Biochemist: This site on a rhodanese domain-containing protein from Actinomycetes is rich in alanine, glycine and proline. How does a nanobody grip a surface with so few charged or polar side chains?

The target: MPDIASVVAQARAGIVRVTADELAARLAAGAWVIDIRPVDRREAAGHIPGAVVVDRLVLEWRLDPTSAHRMRPGPALTDEVYVVCNEGYSSSLAARDLSALGFTRAGDLIDGFDGWRGAGLPVVAEPTRYVR

The starting nanobody: QVQLVESGGGLVQAGDSLTLSCAASGRTSNIIVVGWFRQHPGKEREFVASIFWSDGSTYYADSVKGRFTISRDDVKNMVYLQMNSLKPEDTAVYYCAALAPIPDEDDYGPKLYWGQGTQVTVSS

Predicted complex (target, then binder):
């Protein structure tokens, strides 16, 4: 019987996983950083500078380039896209779902936002971009 | 929009130092991060160093750690790359790039703006 730990492990086998320091370099290179954390966590802890906030519930519809509900501008299927949650678990599932949509360079942040903050990387109070 | 102009490239000998400059103009108030990238002949651009605008935090590629230093001057809107102990392997066209919001017309998101590049050649 599958359990959530094994589902997460399988998801991680098919995606790119980056450390916070690696993500900072990739963000500087123009990679998409997608913050799926709920609003209470983002308001309490702050935001990665340059990250785009997208609610997990609509993530696929906002990123799918063929969706009538896509965000504009949004990533191309060949762009690097890294998903960030609080601790790096649900983001692995989200990145796998984006890979299934055809994002060939989908991945997530190891240890999530907690890892970013724990590495001493910059945090800003307001999101750079919020996508309804 | 942001415009970037690199300068300071040239021909130097192995072991020499060189400082590259990147002058930013236009809508610079919302810059998120500035990076230096380099492109070796026939290869893709690779990350060298970056500096976040919010707090001045810096990050370096392993190949340049300890030899290169990125810094900025907020008043002049300049970003610098101090390159020490240069090696022939550092020969490349160096580009600065800024991540900043797209202009306010329909929707917005971060966009990467590039300079024109400056050649650095390190002879043995």
């Amino acid at each position: 019987m599958p359990d959530i730990a094994s589902v997460v492990a399988q998801a991680r086998a098919g995606i790119v996983r980056v450390t916070a320091d690696e993500l900072a370099a990739r963000l500087a290179a123009g990679a998409w950083v997608i913050d799926i954390r709920p609003v209470d966590r983002r308001e309490a802890a702050g935001h990665i500078p340059g990250a785009v906030v997208v609610d997990r519930l609509v993530l696929e519809w906002r990123l799918d380039p063929t969706s009538a509900h896509r965000m504009r501008p949004g990533p191309a299927l060949t762009d690097e896209v890294y998903v960030v949650c609080n601790e790096g678990y649900s983001s692995s599932l989200a990145a796998r779902d984006l890979s299934a949509l055809g994002f060939t360079r989908a991945g997530d942040l190891i240890d999530g936002f907690d890892g970013w903050r724990g590495a001493g990387l910059p945090v800003v109070a307001e999101p750079t971009r919020y996508v309804r | 929009q942001v415009q970037l102009v690199e300068s300071g490239g040239g021909l130097v000998q192995a072991g020499d130092s060189l400082t590259l400059s990147c002058a930013a103009s236009g809508r610079t108030s919302n810059i998120i991060v500035v990076g230096w990238f380099r492109q070796h002949p026939g290869k893709e651009r690779e990350f060298v160093a970056s500096i976040f605008w919010s707090d001045g935090s810096t990050y370096y590629a392993d190949s340049v750690k300890g030899r290169f230093t990125i810094s900025r001057d907020d008043v002049k809107n300049m970003v610098y790359l101090q390159m020490n102990s240069l090696k022939p392997e550092d020969t490349a066209v160096y580009y600065c790039a800024a991540l900043a919001p797209i202009p306010d017309e329909d929707d917005y998101g971060p966009k990467l703006y590039w300079g024109q590049g400056t050649q650095v050649t390190v002879s043995s």

Structural biologist: We can compare changes step by step, numbering each chain sequentially rather than by an antibody scheme. All structures and binding effects here are predictions and may be mistaken.

Biochemist: The starting nanobody has no reliable pose, so no contacts to assign. Is binding preserved on changing its tyrosine 108 to isoleucine and leucine 112 to tyrosine, both in CDR3?

Structural biologist: No, predicted binding is reduced. The pose stays unsettled, leaving no contacts to explain why.

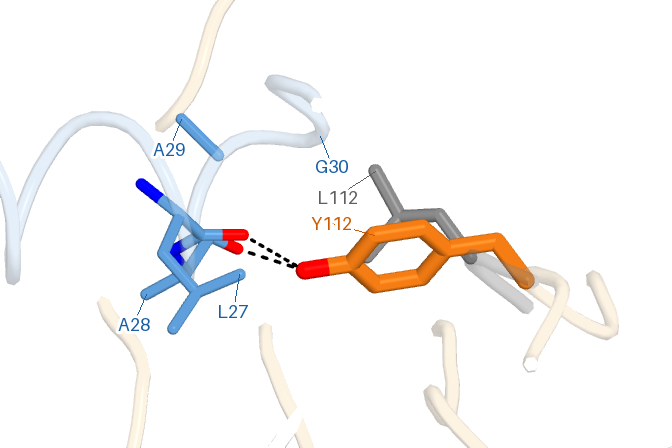
Leucine 112 to tyrosine near target Leu27 through Gly30, with the old side chain gray, the new orange and target residues blue. Only one of the repeated predictions is pictured each time, with dashes for its possible hydrogen bonds; a bond that most other predictions lack is treated as absent in the text.

Biochemist: Does aspartate 107 to tryptophan, also in the unplaced CDR3, make a better or worse binder?

Structural biologist: Neither; the prediction stays comparable. The indole only grazes target Arg72, and we keep the starting design.

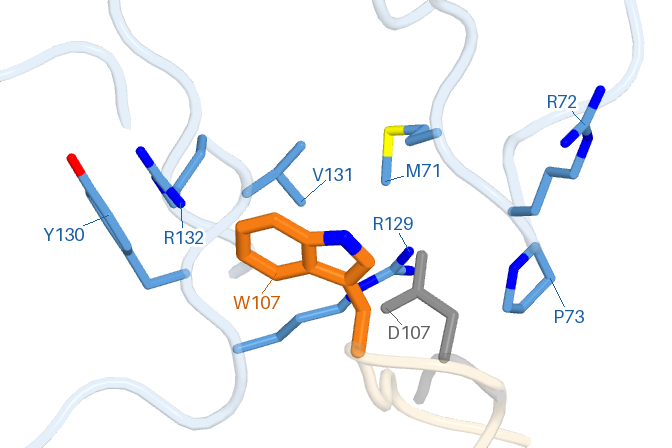
Aspartate 107 to tryptophan near target Arg72, Pro73 and Arg129.

Biochemist: CDR2 has no known partners either. Are phenylalanine 52 to tyrosine and tyrosine 59 to serine harmful or helpful?

Structural biologist: Harmful, by prediction. With no dependable pose, the cause is unclear.

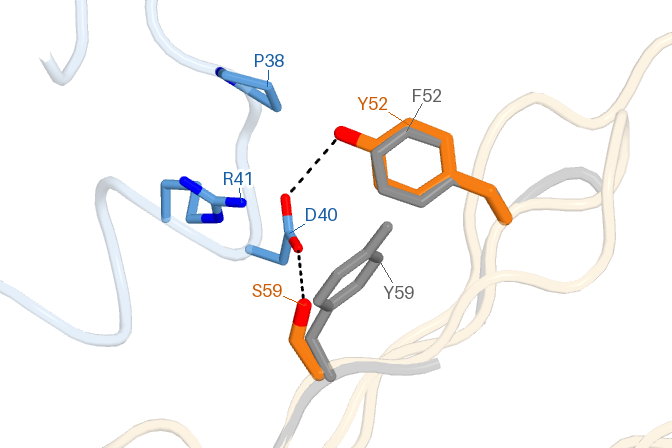
Phenylalanine 52 to tyrosine and tyrosine 59 to serine near target Pro38, Asp40 and Arg41, the old binder laid onto the new pose.

Biochemist: Does binding survive aspartate 55 to valine in CDR2 with proline 110 to lysine in CDR3, again without established contacts?

Structural biologist: It's predicted to weaken. No clear pose emerges to interpret.

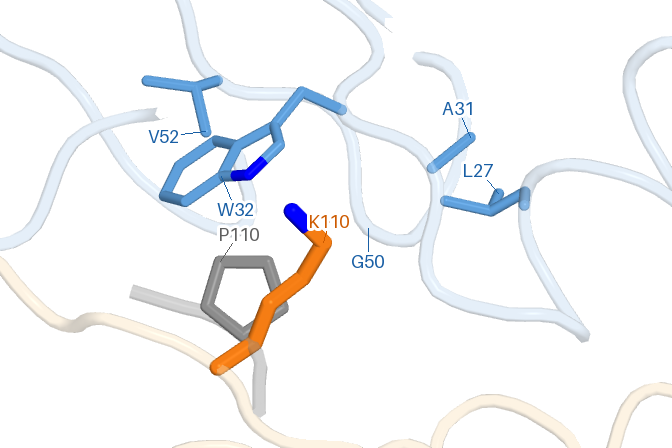
Proline 110 to lysine near target Trp32, Gly50 and Val52.

Biochemist: Better or worse with phenylalanine 52 to tryptophan and, in CDR3, proline 101 to valine? Neither has a defined partner yet.

Structural biologist: A far better binder in the model, and now the best design so far. Trp52 nestles against target Ala24, Leu27, Pro49, Trp116 and Pro122, while Val101 brushes target Thr128. A broad indole plausibly suits that nonpolar patch, and losing proline may free CDR3, but this step can't divide the credit.

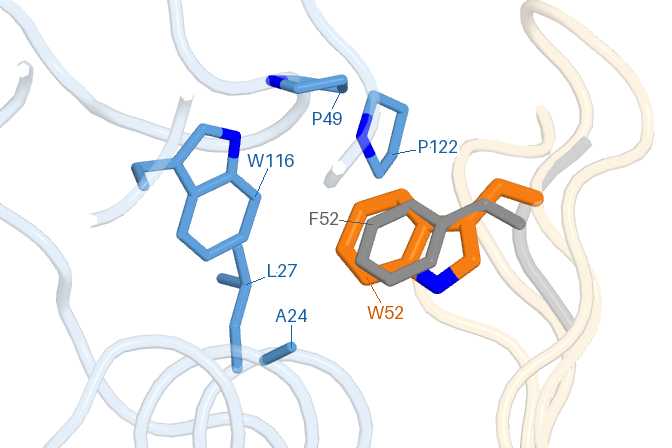
Phenylalanine 52 to tryptophan among target Ala24, Leu27, Pro49, Trp116 and Pro122.

Biochemist: In that design's CDR3, Leu99 rests on target Leu27 and Gly109 skims target Arg129. Do leucine 99 to valine and glycine 109 to arginine harm or help?

Structural biologist: They're predicted to do great harm, and the pose becomes uncertain. Valine may fall short of Leu27, or the new arginine may repel Arg129.

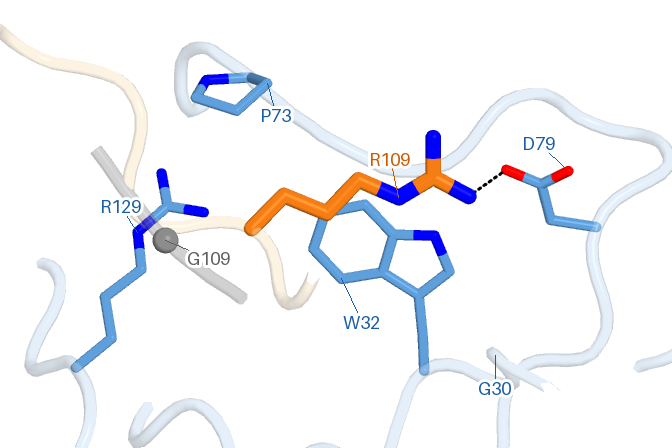
Glycine 109 to arginine near target Trp32, Asp79 and Arg129.

Biochemist: Besides Leu99 on target Leu27, our Tyr108 has a backbone hydrogen bond with target Arg129, and our Leu112 meets target Ala29 and Gly30. Is binding preserved with leucine 99 to isoleucine, tyrosine 108 to phenylalanine and leucine 112 to phenylalanine?

Structural biologist: No, expected binding falls sharply, with no trustworthy pose. Isoleucine's branching or the bulk at 112 might spoil a close fit.

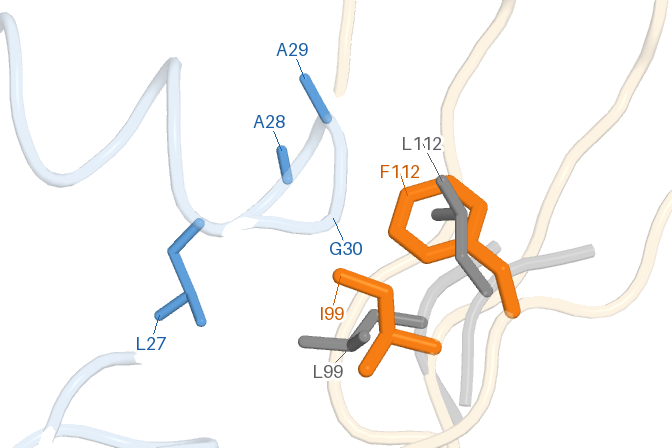
Leucine 112 to phenylalanine and leucine 99 to isoleucine beside target Leu27 through Gly30.

Biochemist: Trp52 occupies the patch around target Trp116. Does reverting it alone, tryptophan 52 to phenylalanine, give a better or worse binder?

Structural biologist: A worse one, as modelled, so tryptophan stays. Phenylalanine reaches the same residues but probably fills the space less well. Some packing appears elsewhere, yet hydrogen bonds vanish from our Tyr59 to target Gly120's backbone and from our Tyr108 to target Arg129. A pose persists, unlike at the start, suggesting Val101 also contributes.

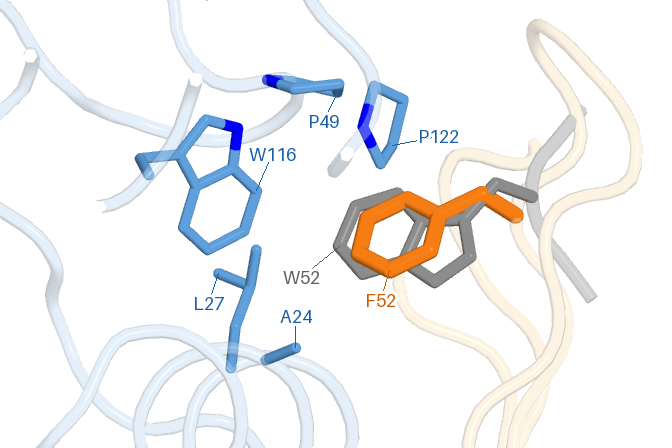
Tryptophan 52 to phenylalanine among target Leu27, Pro49, Trp116 and Pro122.

Biochemist: Is tyrosine 108 to phenylalanine alone harmful or helpful, given that backbone bond with target Arg129?

Structural biologist: Neither; it's computed as roughly neutral, and we keep tyrosine. Phe108 only grazes Arg129, so the bond and the hydroxyl both seem dispensable. That points to 99 or 112 in the earlier triple change.

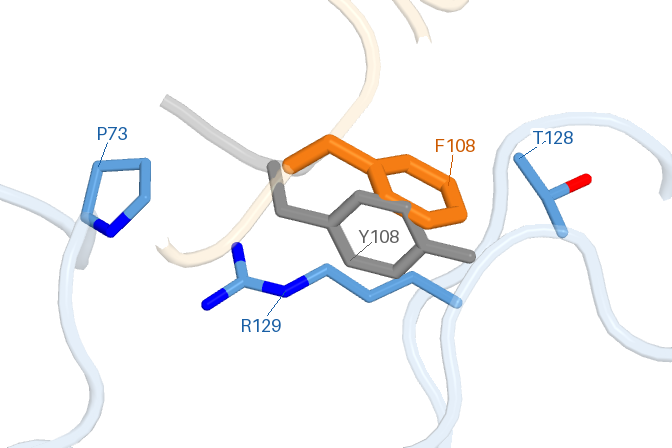
Tyrosine 108 to phenylalanine near target Pro73, Thr128 and Arg129.

Biochemist: Our Ser29, in CDR1, makes no lasting target contact. Is binding preserved with serine 29 to phenylalanine?

Structural biologist: Preserved and greatly improved in the prediction, so it's carried forward. Phe29 makes no lasting contact either. Our Asp107 now meets target Pro73, while Tyr108 loses its bond and our Pro110 leaves target Gly50. Those shifts don't explain the gain; perhaps the ring steadies CDR1 internally.

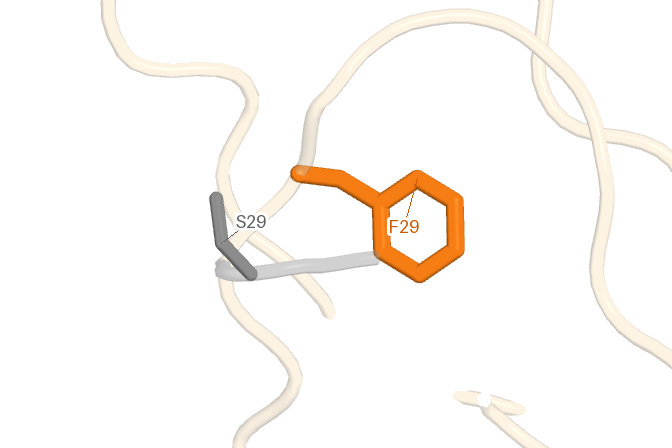
Serine 29 to phenylalanine, the old binder laid onto the new pose, with no target residue close enough to draw.

Biochemist: Now Tyr108 lightly touches target Pro73 and Arg129, and Pro110 lies against target Thr128. Better or worse with tyrosine 108 to tryptophan and proline 110 to leucine?

Structural biologist: Worse, the model says. The larger ring makes only the same faint contacts, and Leu110 trades Thr128 for target Gly50. Proline's rigidity may be missed.

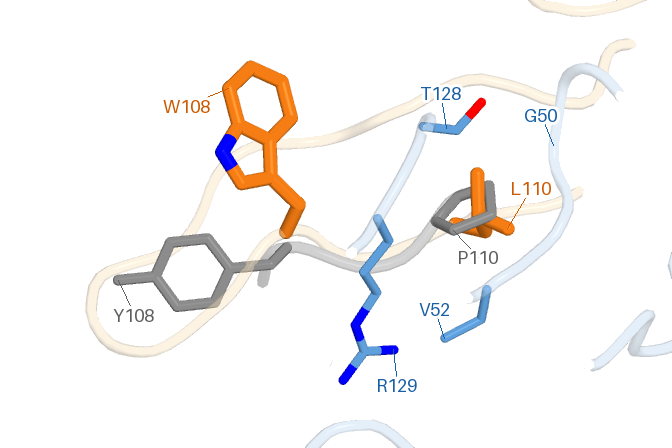
Proline 110 to leucine and tyrosine 108 to tryptophan near target Gly50, Val52, Thr128 and Arg129.

Biochemist: With Trp52 in its patch, Val101 brushing target Thr128 and Pro110 against it, do tryptophan 52 to phenylalanine, valine 101 to lysine and proline 110 to arginine harm or help?

Structural biologist: The predicted harm is large. Phe52 keeps the same partners, Lys101 leans on Thr128, and Arg110 contacts target Trp32 and hydrogen-bonds to target Gly30's backbone, but our Asp107 leaves target Pro73. Phenylalanine already costs something alone, and positive charges near target Arg129 may add to that.

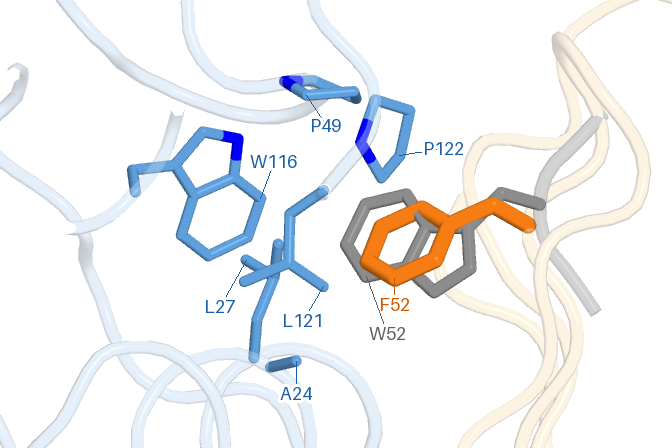
Tryptophan 52 to phenylalanine among target Leu27, Trp116, Leu121 and Pro122.

Biochemist: Our Leu99, Asp107 and Pro110 contact target Leu27, Pro73 and Thr128 respectively. Does binding survive leucine 99 to proline, aspartate 107 to proline and proline 110 to phenylalanine?

Structural biologist: No, it drops steeply in the prediction, and the pose is unresolved. Proline restricts the backbone, so adding and removing it this way could distort CDR3.

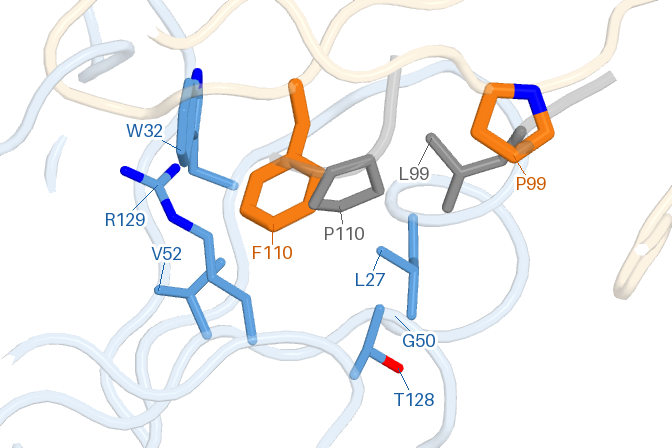
Proline 110 to phenylalanine and leucine 99 to proline near target Leu27, Val52 and Thr128, the variant laid onto the earlier design's pose.

Biochemist: Val33 in CDR1 sits on target Ala28, and Ser57 in CDR2 skims target Pro122. Better or worse with valine 33 to isoleucine and serine 57 to proline?

Structural biologist: Far worse by prediction, with no convincing pose. Isoleucine could crowd the target helix, or proline could bend CDR2 away from it.

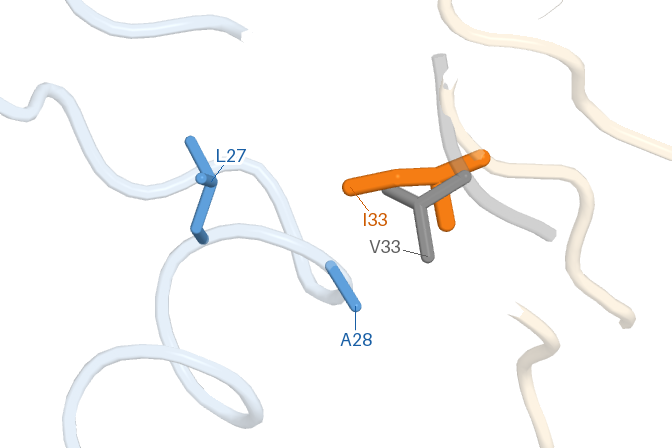
Valine 33 to isoleucine beside target Leu27 and Ala28.

Biochemist: In CDR3, Pro103 has no steady partner, Asp107 meets target Pro73, and Leu112 covers target Ala29 and Gly30. Are proline 103 to aspartate, aspartate 107 to tryptophan and leucine 112 to serine harmful or helpful?

Structural biologist: Helpful in the model, so all are kept. Trp107 spans target Trp32 and Pro73, Ser112 retains only light contact, and Asp103 has no steady partner. Our Tyr108 settles against target Arg129, and Pro110 adds target Gly50 and Val52. The indole, neutral in the starting design, may benefit from an already seated loop, though its effect isn't isolated here.

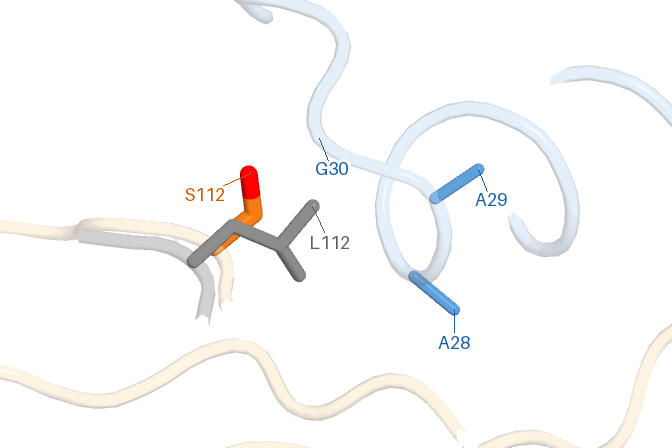
Leucine 112 to serine beside target Ala28, Ala29 and Gly30.

Biochemist: Ile32 in CDR1 contacts target Pro49 and Gly50, while Ser112 grazes target Ala29 and Gly30. Is binding preserved with isoleucine 32 to threonine and serine 112 to alanine?

Structural biologist: Yes, predicted binding is essentially preserved, and the best design so far stands. Thr32 keeps only Pro49, Ala112 touches as lightly as serine, and our Val101 moves against target Thr128, perhaps compensating.

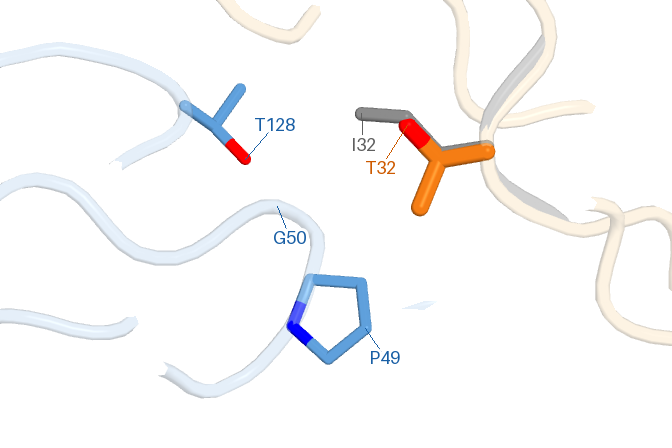
Isoleucine 32 to threonine near target Pro49, Gly50 and Thr128.

Biochemist: Which design comes out best overall?

Structural biologist: The one with Phe29, Trp52, Val101, Asp103, Trp107 and Ser112. It has a confident interface and far better predicted binding than the start.

Its sequence: QVQLVESGGGLVQAGDSLTLSCAASGRTFNIIVVGWFRQHPGKEREFVASIWWSDGSTYYADSVKGRFTISRDDVKNMVYLQMNSLKPEDTAVYYCAALAVIDDEDWYGPKSYWGQGTQVTVSS

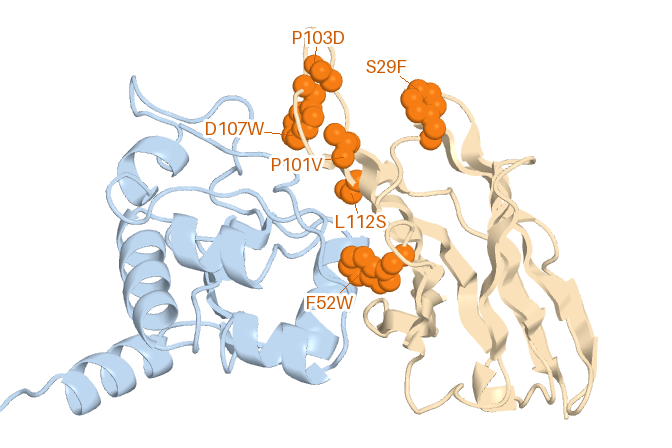
The whole final complex, target pale blue and binder pale orange, with side chains that differ from the start as orange spheres.

Biochemist: So what does this target want?

Structural biologist: The predictions favor mainly nonpolar packing. Binder Trp52 fills the patch around target Trp116, with binder Tyr59 alongside, against target Leu121 and Pro122 and bonded to Gly120's backbone. The target helix from Ala25 to Ala29 takes our aliphatic Val33 and Leu99 and the framework aromatics Phe37, Phe47 and Trp114, the last also bonding to Ala29's backbone. In CDR3, they favor Trp107 over target Trp32 and Pro73, tyrosine or phenylalanine at 108, and Pro110 between target Val52 and Thr128. Binder Phe29 seems to help indirectly, and a small residue suffices at 112.

They disfavor shrinking Trp52 to phenylalanine. Replacing Leu99 or Pro110, enlarging Val33, putting proline at 57 or 107, and adding positive charge to CDR3 also look risky, though those changes appear only in combinations.